# A nanobody against a lipoyl-binding domain

This site on a lipoyl-binding domain-containing protein poses a mixed chemical problem. Aliphatic side chains and prolines lie among glutamates and lysines, so a binder must cover nonpolar surface while leaving each charge a partner or access to water. All structures and binding effects here are computed, not measured, and may be mistaken.

Target sequence: MVKEVVMPKLSSTMKEGRIVKWLKKEGEKVQAGEPIVEIEAEKVTTKVEAPVSGTLEKILAPEGSTIPPGQPIALIREE

Starting nanobody: EVQLQASGGGLVQPGGSLRLSCAASGIVSAIKYTSWYRQAPGKQREVVATISSGGFTNYQDSVEGRFTISRDMAKNTVYLQMNSLKPEDTAVYFCNAIILRGGLLDYWGQGTQVTVSS

Folding the sequences together gives this model.
């Protein structure tokens, strides 16, 4: 099963978030709750956690991308 | 099944331009994401730009403003227009297509070499 990781909406006024740094590489295993990417929104940096355990199969939004909330940023193959 | 043919690489001076093409055949209407990746010698392959089936684009910050990903729906071809090329853009470039049909199916084209040197 494939799970889309989306840019979270961190506030009601958030229009976009920026991918600061991927903490995992494509092909790495991840556990639910594990931080996988740092984002910046409204000058605040936070870490987005894997929603499920599995393999980080694809990074869709590279570092430096600016992504609206709800848009997919990565794909996890749930195992 | 989808097959991808990547082309357009070459040798270019700093500041020059190249346009990469990724021609898709097969079940192309099912493609959800198309991406360009690059791999420099001794480095890991990294995603440079992605275009969704709905036309949304993402770029790595080192190429934003210089590279443009686009698509010609009639030709089932995705392009990467690379302007203001720098030596650090030297890499083998790969196109990748993703289909989400009950799972993740990904397809890769063969690499095309881009070399930027004086």
């Amino acid at each position: 099963m494939v799970k889309e990781v989306v840019m979270p909406k961190l506030s009601s006024t958030m229009k976009e978030g920026r991918i600061v740094k991927w903490l995992k590489k494509e092909g790495e295993k991840v556990q639910a709750g594990e931080p996988i990417v740092e984002i910046e929104a409204e000058k605040v940096t936070t870490k987005v956690e894997a929603p499920v355990s599995g393999t980080l199969e694809k990074i869709l939004a590279p570092e430096g991308s600016t992504i609206p909330p709800g848009q997919p940023i990565a794909l996890i193959r749930e195992e | 099944e989808v097959q991808l043919q990547a082309s357009g690489g070459g040798l270019v001076q700093p500041g020059g331009s190249l346009r990469l093409s990724c021609a898709a055949s097969g079940i192309v209407s099912a493609i959800k994401y198309t991406s360009w990746y690059r791999q420099a010698p001794g480095k890991q392959r990294e995603v440079v730009a992605t275009i969704s089936s709905g036309g949304f684009t993402n770029y790595q910050d080192s190429v934003e403003g210089r590279f443009t990903i686009s698509r010609d729906m009639a030709k089932n071809t995705v392009y990467l227009q690379m302007n203001s090329l720098k030596p650090e853009d030297t890499a083998v470039y790969f196109c990748n297509a993703i289909i989400l049909r009950g799972g993740l199916l990904d397809y890769w084209g063969q690499g095309t070499q881009v070399t930027v040197s004086s």

Numbering is sequential along each chain, with no antibody scheme. The binder's CDR2 loop lies against the target's A61, I67 and P68, its CDR3 meets V2, K58 and L75, and its CDR1 reaches E4 and L60. Each trial modifies the best design so far, called the reference, and is compared with it.

## The CDR2 and CDR3 patches

Trial 1 combines N58D in CDR2 with L104R in CDR3 and is expected to reduce affinity. In the reference, N58 rests against the target's A61, S65 and I67, and L104 against its V2, E57 and L75. The variant cannot be placed reliably on the target, perhaps because both substitutions bring charge to partly nonpolar surfaces.

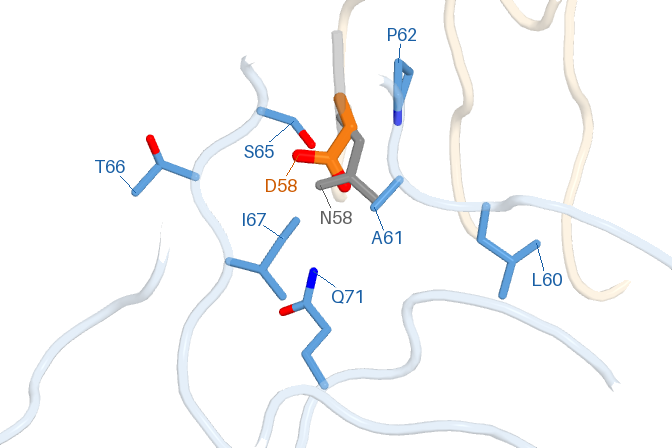
N58D, with the old side chain in gray, the new one in orange and target residues, including A61, S65 and I67, in blue. In every panel, a dashed line is a polar contact in that particular model; only those that persist from model to model count as bonds in the text.

In trial 2, G103K and L104G are predicted to be deleterious. The binder's G103 only grazes the target's V2, whereas L104 fits against it. No dependable complex emerges, but glycine has no side chain to replace that packing, and lysine may restrict the loop's shape.

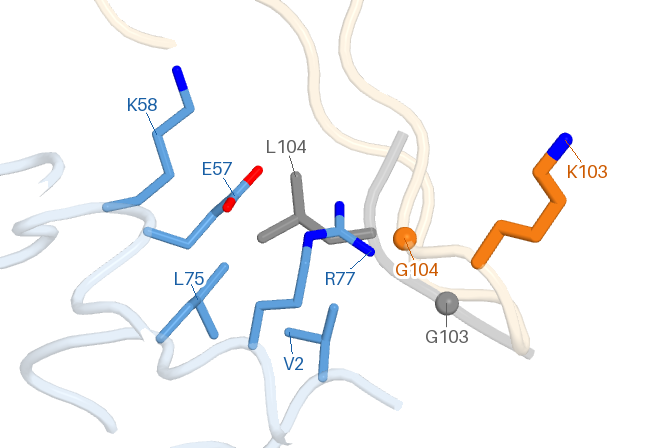
L104G and G103K near the target's V2, E57 and L75.

## CDR1 and CDR3 against the strands

Trial 3, with Y33N in CDR1 and D106Q in CDR3, is expected to give a weaker binder. Y33 hydrogen-bonds to the target's E4 and leans on its L60, while D106 forms a salt bridge with its K58. The new contacts are uncertain, though asparagine probably lacks tyrosine's reach, and neutral glutamine cannot form an ion pair.

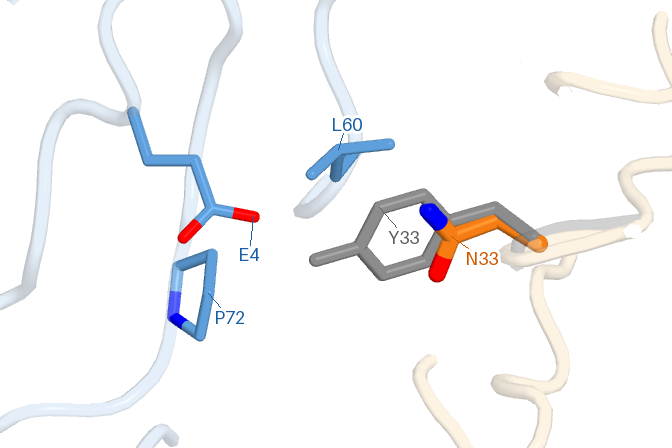
Y33N, laid onto the earlier design's pose, near the target's E4, L60 and P72.

The CDR3 substitutions L100G and L104D are expected to reduce affinity in trial 4. The binder's L100 brushes the target's V2, E4 and L75, beside the patch that L104 covers. The variant's placement is unresolved. Removing both leucines plausibly costs nonpolar contact, and aspartate may repel the target's E57.

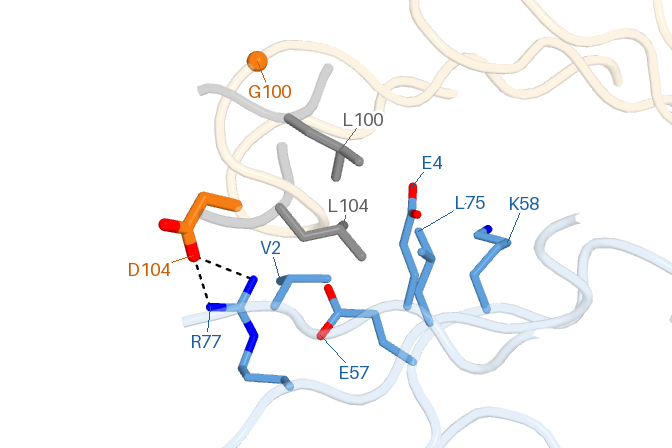
L104D and L100G near the target's V2, E4, E57 and L75.

Trial 5 pairs Y33W with L104P and is predicted to be deleterious. Tryptophan stays aromatic but lacks the hydroxyl that tyrosine offers the target's E4, and proline may bend CDR3 away from the target's V2 and L75. Without a trustworthy structure, both explanations remain inferences.

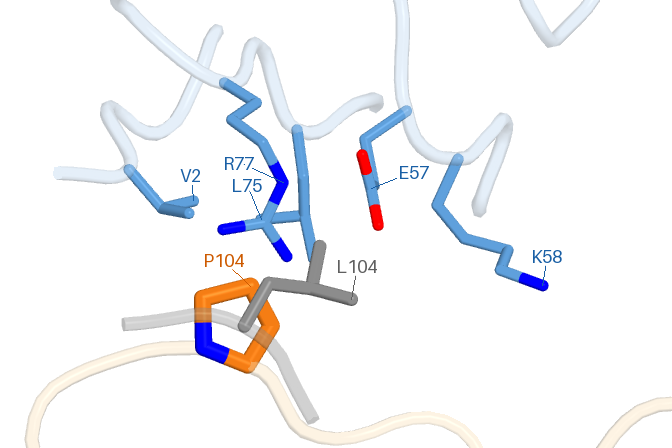
L104P beside the target's V2, E57 and L75.

With Y33W and L104Y, the trial 6 variant is expected to be a weaker binder. It has no well-defined position on the target. Both side chains grow, so they may crowd the target's L60 and L75, where the original residues fit.

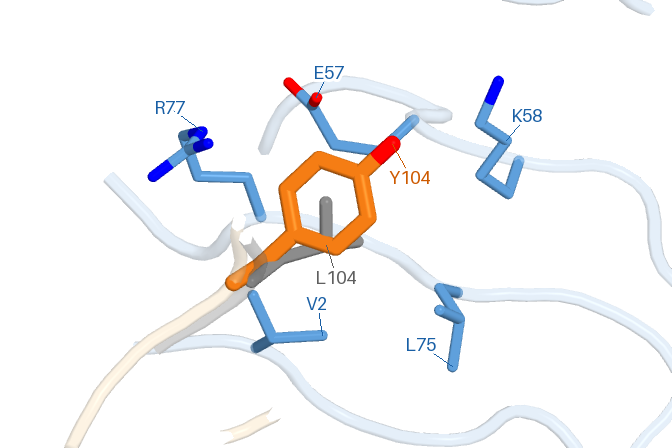
L104Y beside the target's V2, E57 and L75.

Trial 7 introduces Y33N and G103L, which together are expected to reduce affinity. The binding geometry is unclear. Asparagine probably gives up tyrosine's contacts with the target's E4 and L60, although replacing the flexible glycine near its V2 could also matter. The starting design remains the reference.

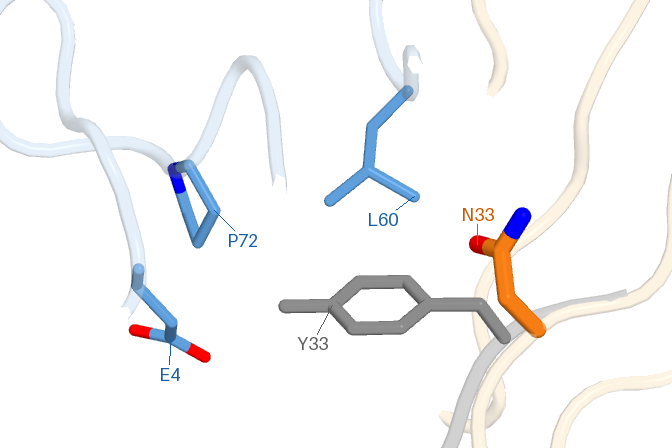
Y33N near the target's E4, L60 and P72.

## CDR2 residues 58 and 59 and the CDR3 leucines

Trial 8 makes N58S and Y59L in CDR2 and is expected to enhance affinity greatly. Where N58 lies against the target's A61, S65 and I67, serine instead hydrogen-bonds to the backbone of its L60. The binder's residue 59 loses its backbone hydrogen bond to the target's S65 and only skims the stretch from P62 to S65. The smaller serine may let CDR2 settle better, but neither substitution is tested alone. Both are carried forward in the new reference.

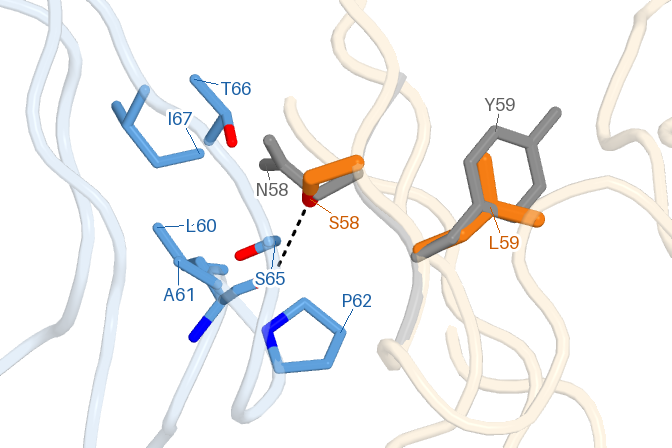
N58S and Y59L near the target's L60, A61, P62, S65 and I67.

In trial 9, L100G with L104S is predicted to be strongly deleterious. Both leucines pack against the target's L75 in this reference, and L104 also covers its V2 and E57. The variant yields no reliable complex, but glycine and serine would presumably leave much of this patch uncovered.

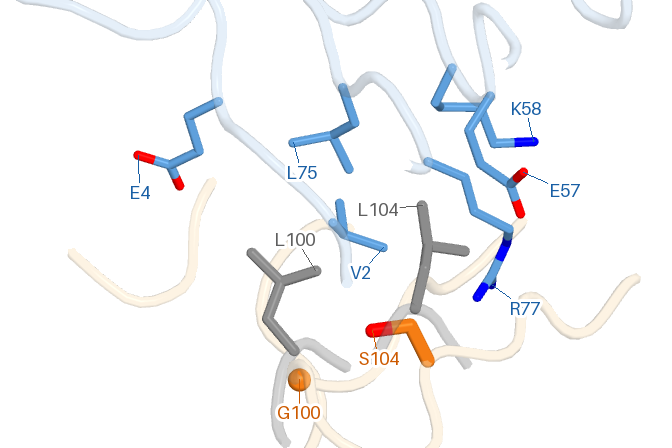
L104S and L100G near the target's V2, E57 and L75.

S58E and L59H, in trial 10, are expected to make a much weaker binder. The new side chains cannot be located with confidence. Glutamate cannot donate a hydrogen bond to the target's L60 backbone as serine can, and like aspartate in trial 1, it may bury charge near the target's A61 and I67. Histidine's effect at the lightly engaged position 59 cannot be separated out.

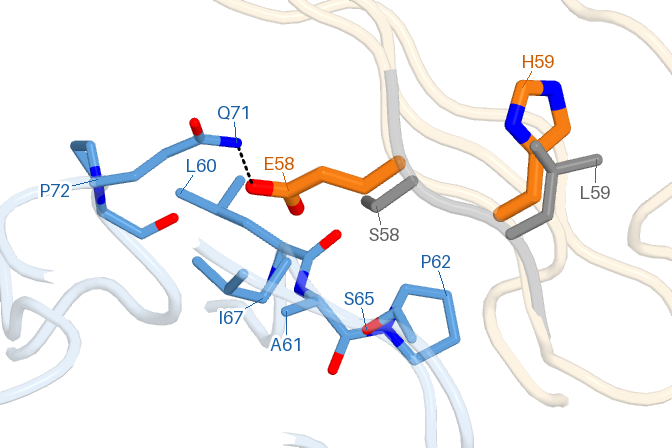
S58E and L59H near the target's L60, A61, P62 and I67.

## Aromatic contacts and the CDR3 flank

Trial 11 combines F56T with the reversion L59Y and is expected to reduce affinity. In CDR2, F56 lies against the target's P68 and Q71, whereas threonine hardly reaches Q71. The restored tyrosine makes only glancing contacts and does not recover the backbone hydrogen bond to the target's S65. Losing the aromatic ring against proline seems the likelier cost.

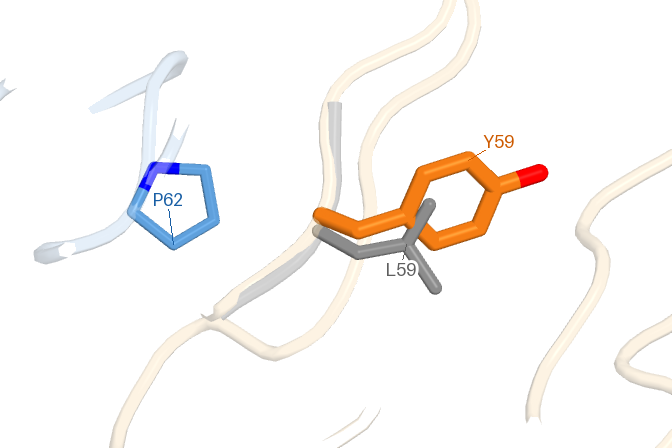
L59Y beside the target's P62.

For trial 12, N96Y and D106E in CDR3 are predicted to be highly deleterious. N96 sits at the fringe of the target's K58, with which D106 packs and pairs its charge. The variant's arrangement is uncertain. Since glutamate keeps the charge, its extra length or the bulk of tyrosine may be the difficulty.

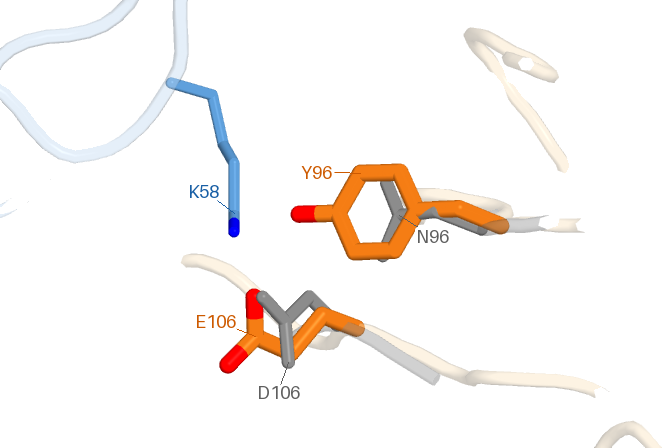
D106E and N96Y around the target's K58.

Trial 13, Y33N with L100M, is expected to reduce affinity sharply. Y33 now touches the target's L75 as well as E4 and L60, and L100 also rests on L75. No credible placement is found. Methionine preserves nonpolar character, so suspicion falls mainly on the lost tyrosine.

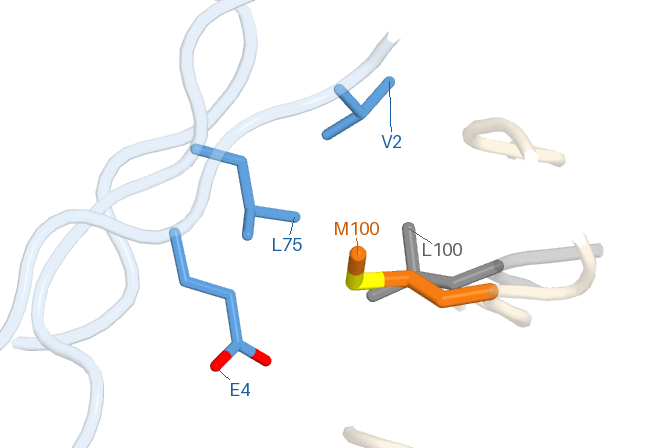
L100M near the target's V2, E4 and L75.

G103Q and L104M, in trial 14, are predicted to be roughly neutral. Glutamine, like glycine, just brushes the target's V2. Methionine keeps leucine's packing against the target's E57 and L75 but not V2, and the binder's D106 loses its packing against K58. A flexible nonpolar chain appears to be an adequate stand-in, but the reference stays unchanged.

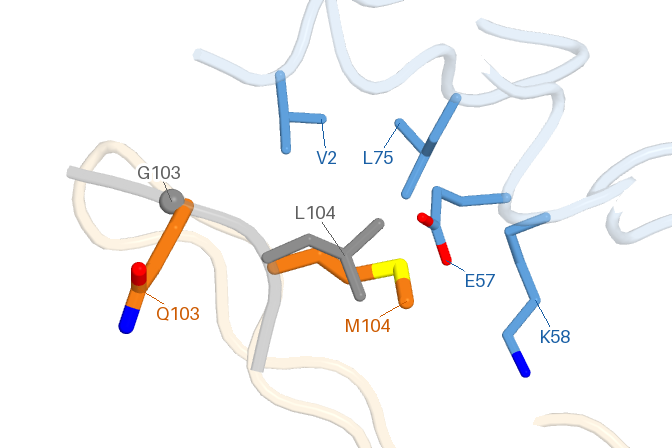
L104M and G103Q near the target's V2, E57, K58 and L75.

The trial 15 variant, carrying N96E and L104F, is expected to be a far weaker binder. Glutamate could in principle pair with the target's K58, which N96 scarcely meets, but no reliable structure supports this. Phenylalanine, like tyrosine earlier, may be too broad and rigid for leucine's place against the target's V2, E57 and L75.

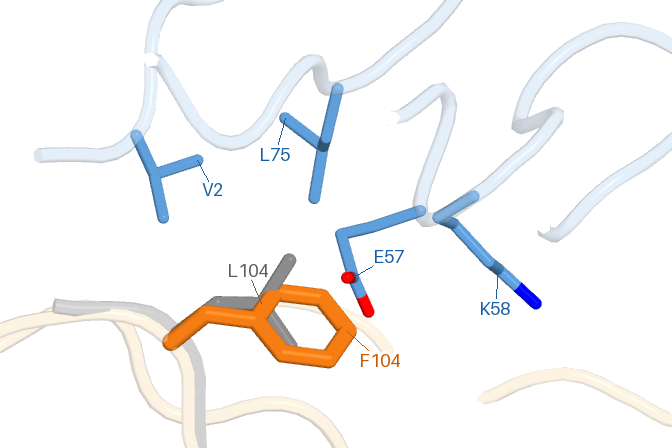
L104F beside the target's V2, E57 and L75.

## CDR2 and the target's prolines

Trial 16 introduces V28T and S58P and is predicted to be beneficial. Residue 28 in CDR1 makes no lasting target contact before or after. Proline trades serine's hydrogen bond for packing against the target's A61, P62 and I67, a nonpolar surface that plausibly suits its compact ring. Elsewhere, the binder's L100 and D106 lose their packing against the target's L75 and K58, respectively, though the salt bridge survives. Proline is the likelier contributor, but an indirect effect of V28T is possible. Both substitutions enter the reference.

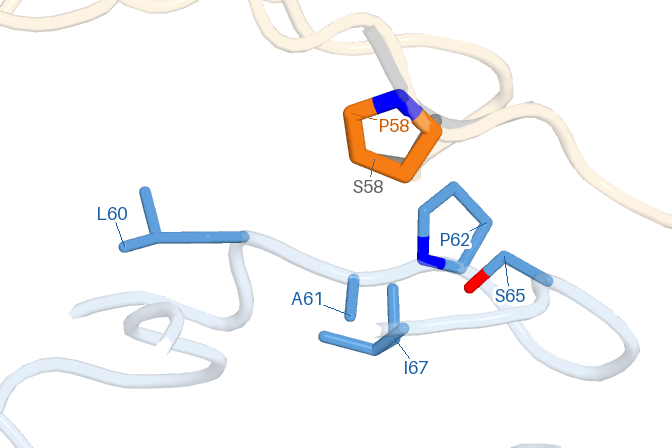
S58P near the target's A61, P62 and I67.

In trial 17, F56T and I98L are expected to reduce affinity greatly. F56 spans the target's I67, P68 and Q71, while threonine retains only Q71. In CDR3, leucine meets the target's K58 as isoleucine does, and L100 and D106 regain their packing. As in trial 11, the missing ring is the most plausible cause.

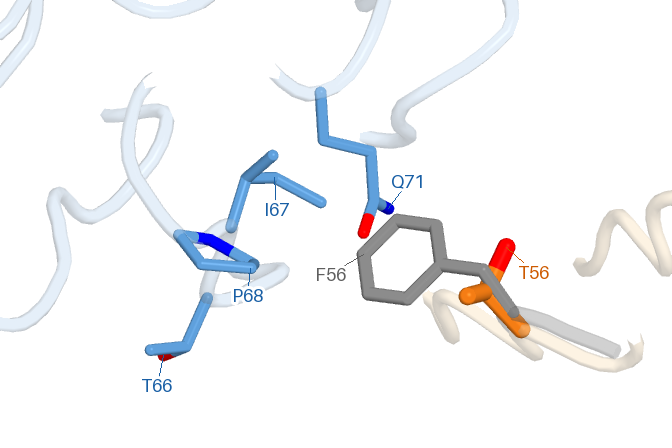
F56T near the target's I67, P68 and Q71.

## The interface as a whole

The best design overall comes from trial 16. It differs from the start by V28T, N58P and Y59L and is expected to be a much stronger binder.

Final sequence: EVQLQASGGGLVQPGGSLRLSCAASGITSAIKYTSWYRQAPGKQREVVATISSGGFTPLQDSVEGRFTISRDMAKNTVYLQMNSLKPEDTAVYFCNAIILRGGLLDYWGQGTQVTVSS

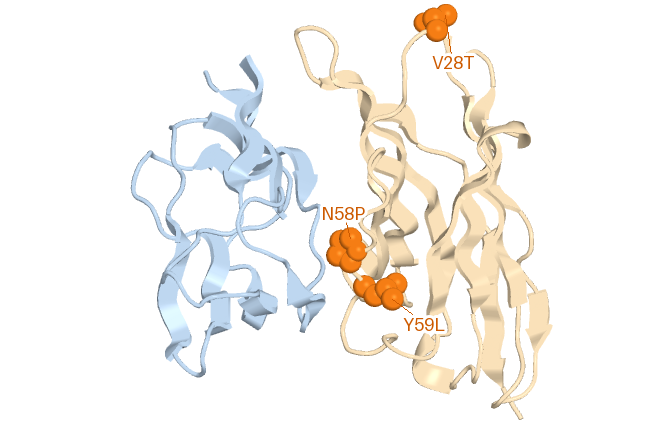
The final complex, with the target in pale blue, the binder in pale orange and the side chains changed by V28T, N58P and Y59L as orange spheres.

Because substitutions come in pairs, preferences at single positions are inferred. In CDR2, the predictions favor an aromatic F56 against the target's I67 and P68, and a compact, uncharged residue at 58, with proline ahead of serine, both alongside L59. They also favor Y33 for its hydrogen bond and packing, leucine or perhaps methionine at 104, and D106 opposite the target's K58.

The binder's I98 adds packing against that lysine. Its Y37, Q44, T50 and D61 hydrogen-bond to the target's E26, K25, L60 and E63, respectively, and its V47 and Q60 rest on the target's P62, although no trial varies these framework residues or T50.

The predictions argue against acidic residues at binder position 58, against replacing Y33 or F56, and against charged, aromatic, very small or proline residues at 104. They favor closely fitting nonpolar side chains on the target's nonpolar patches, with polar partners for the surrounding charges.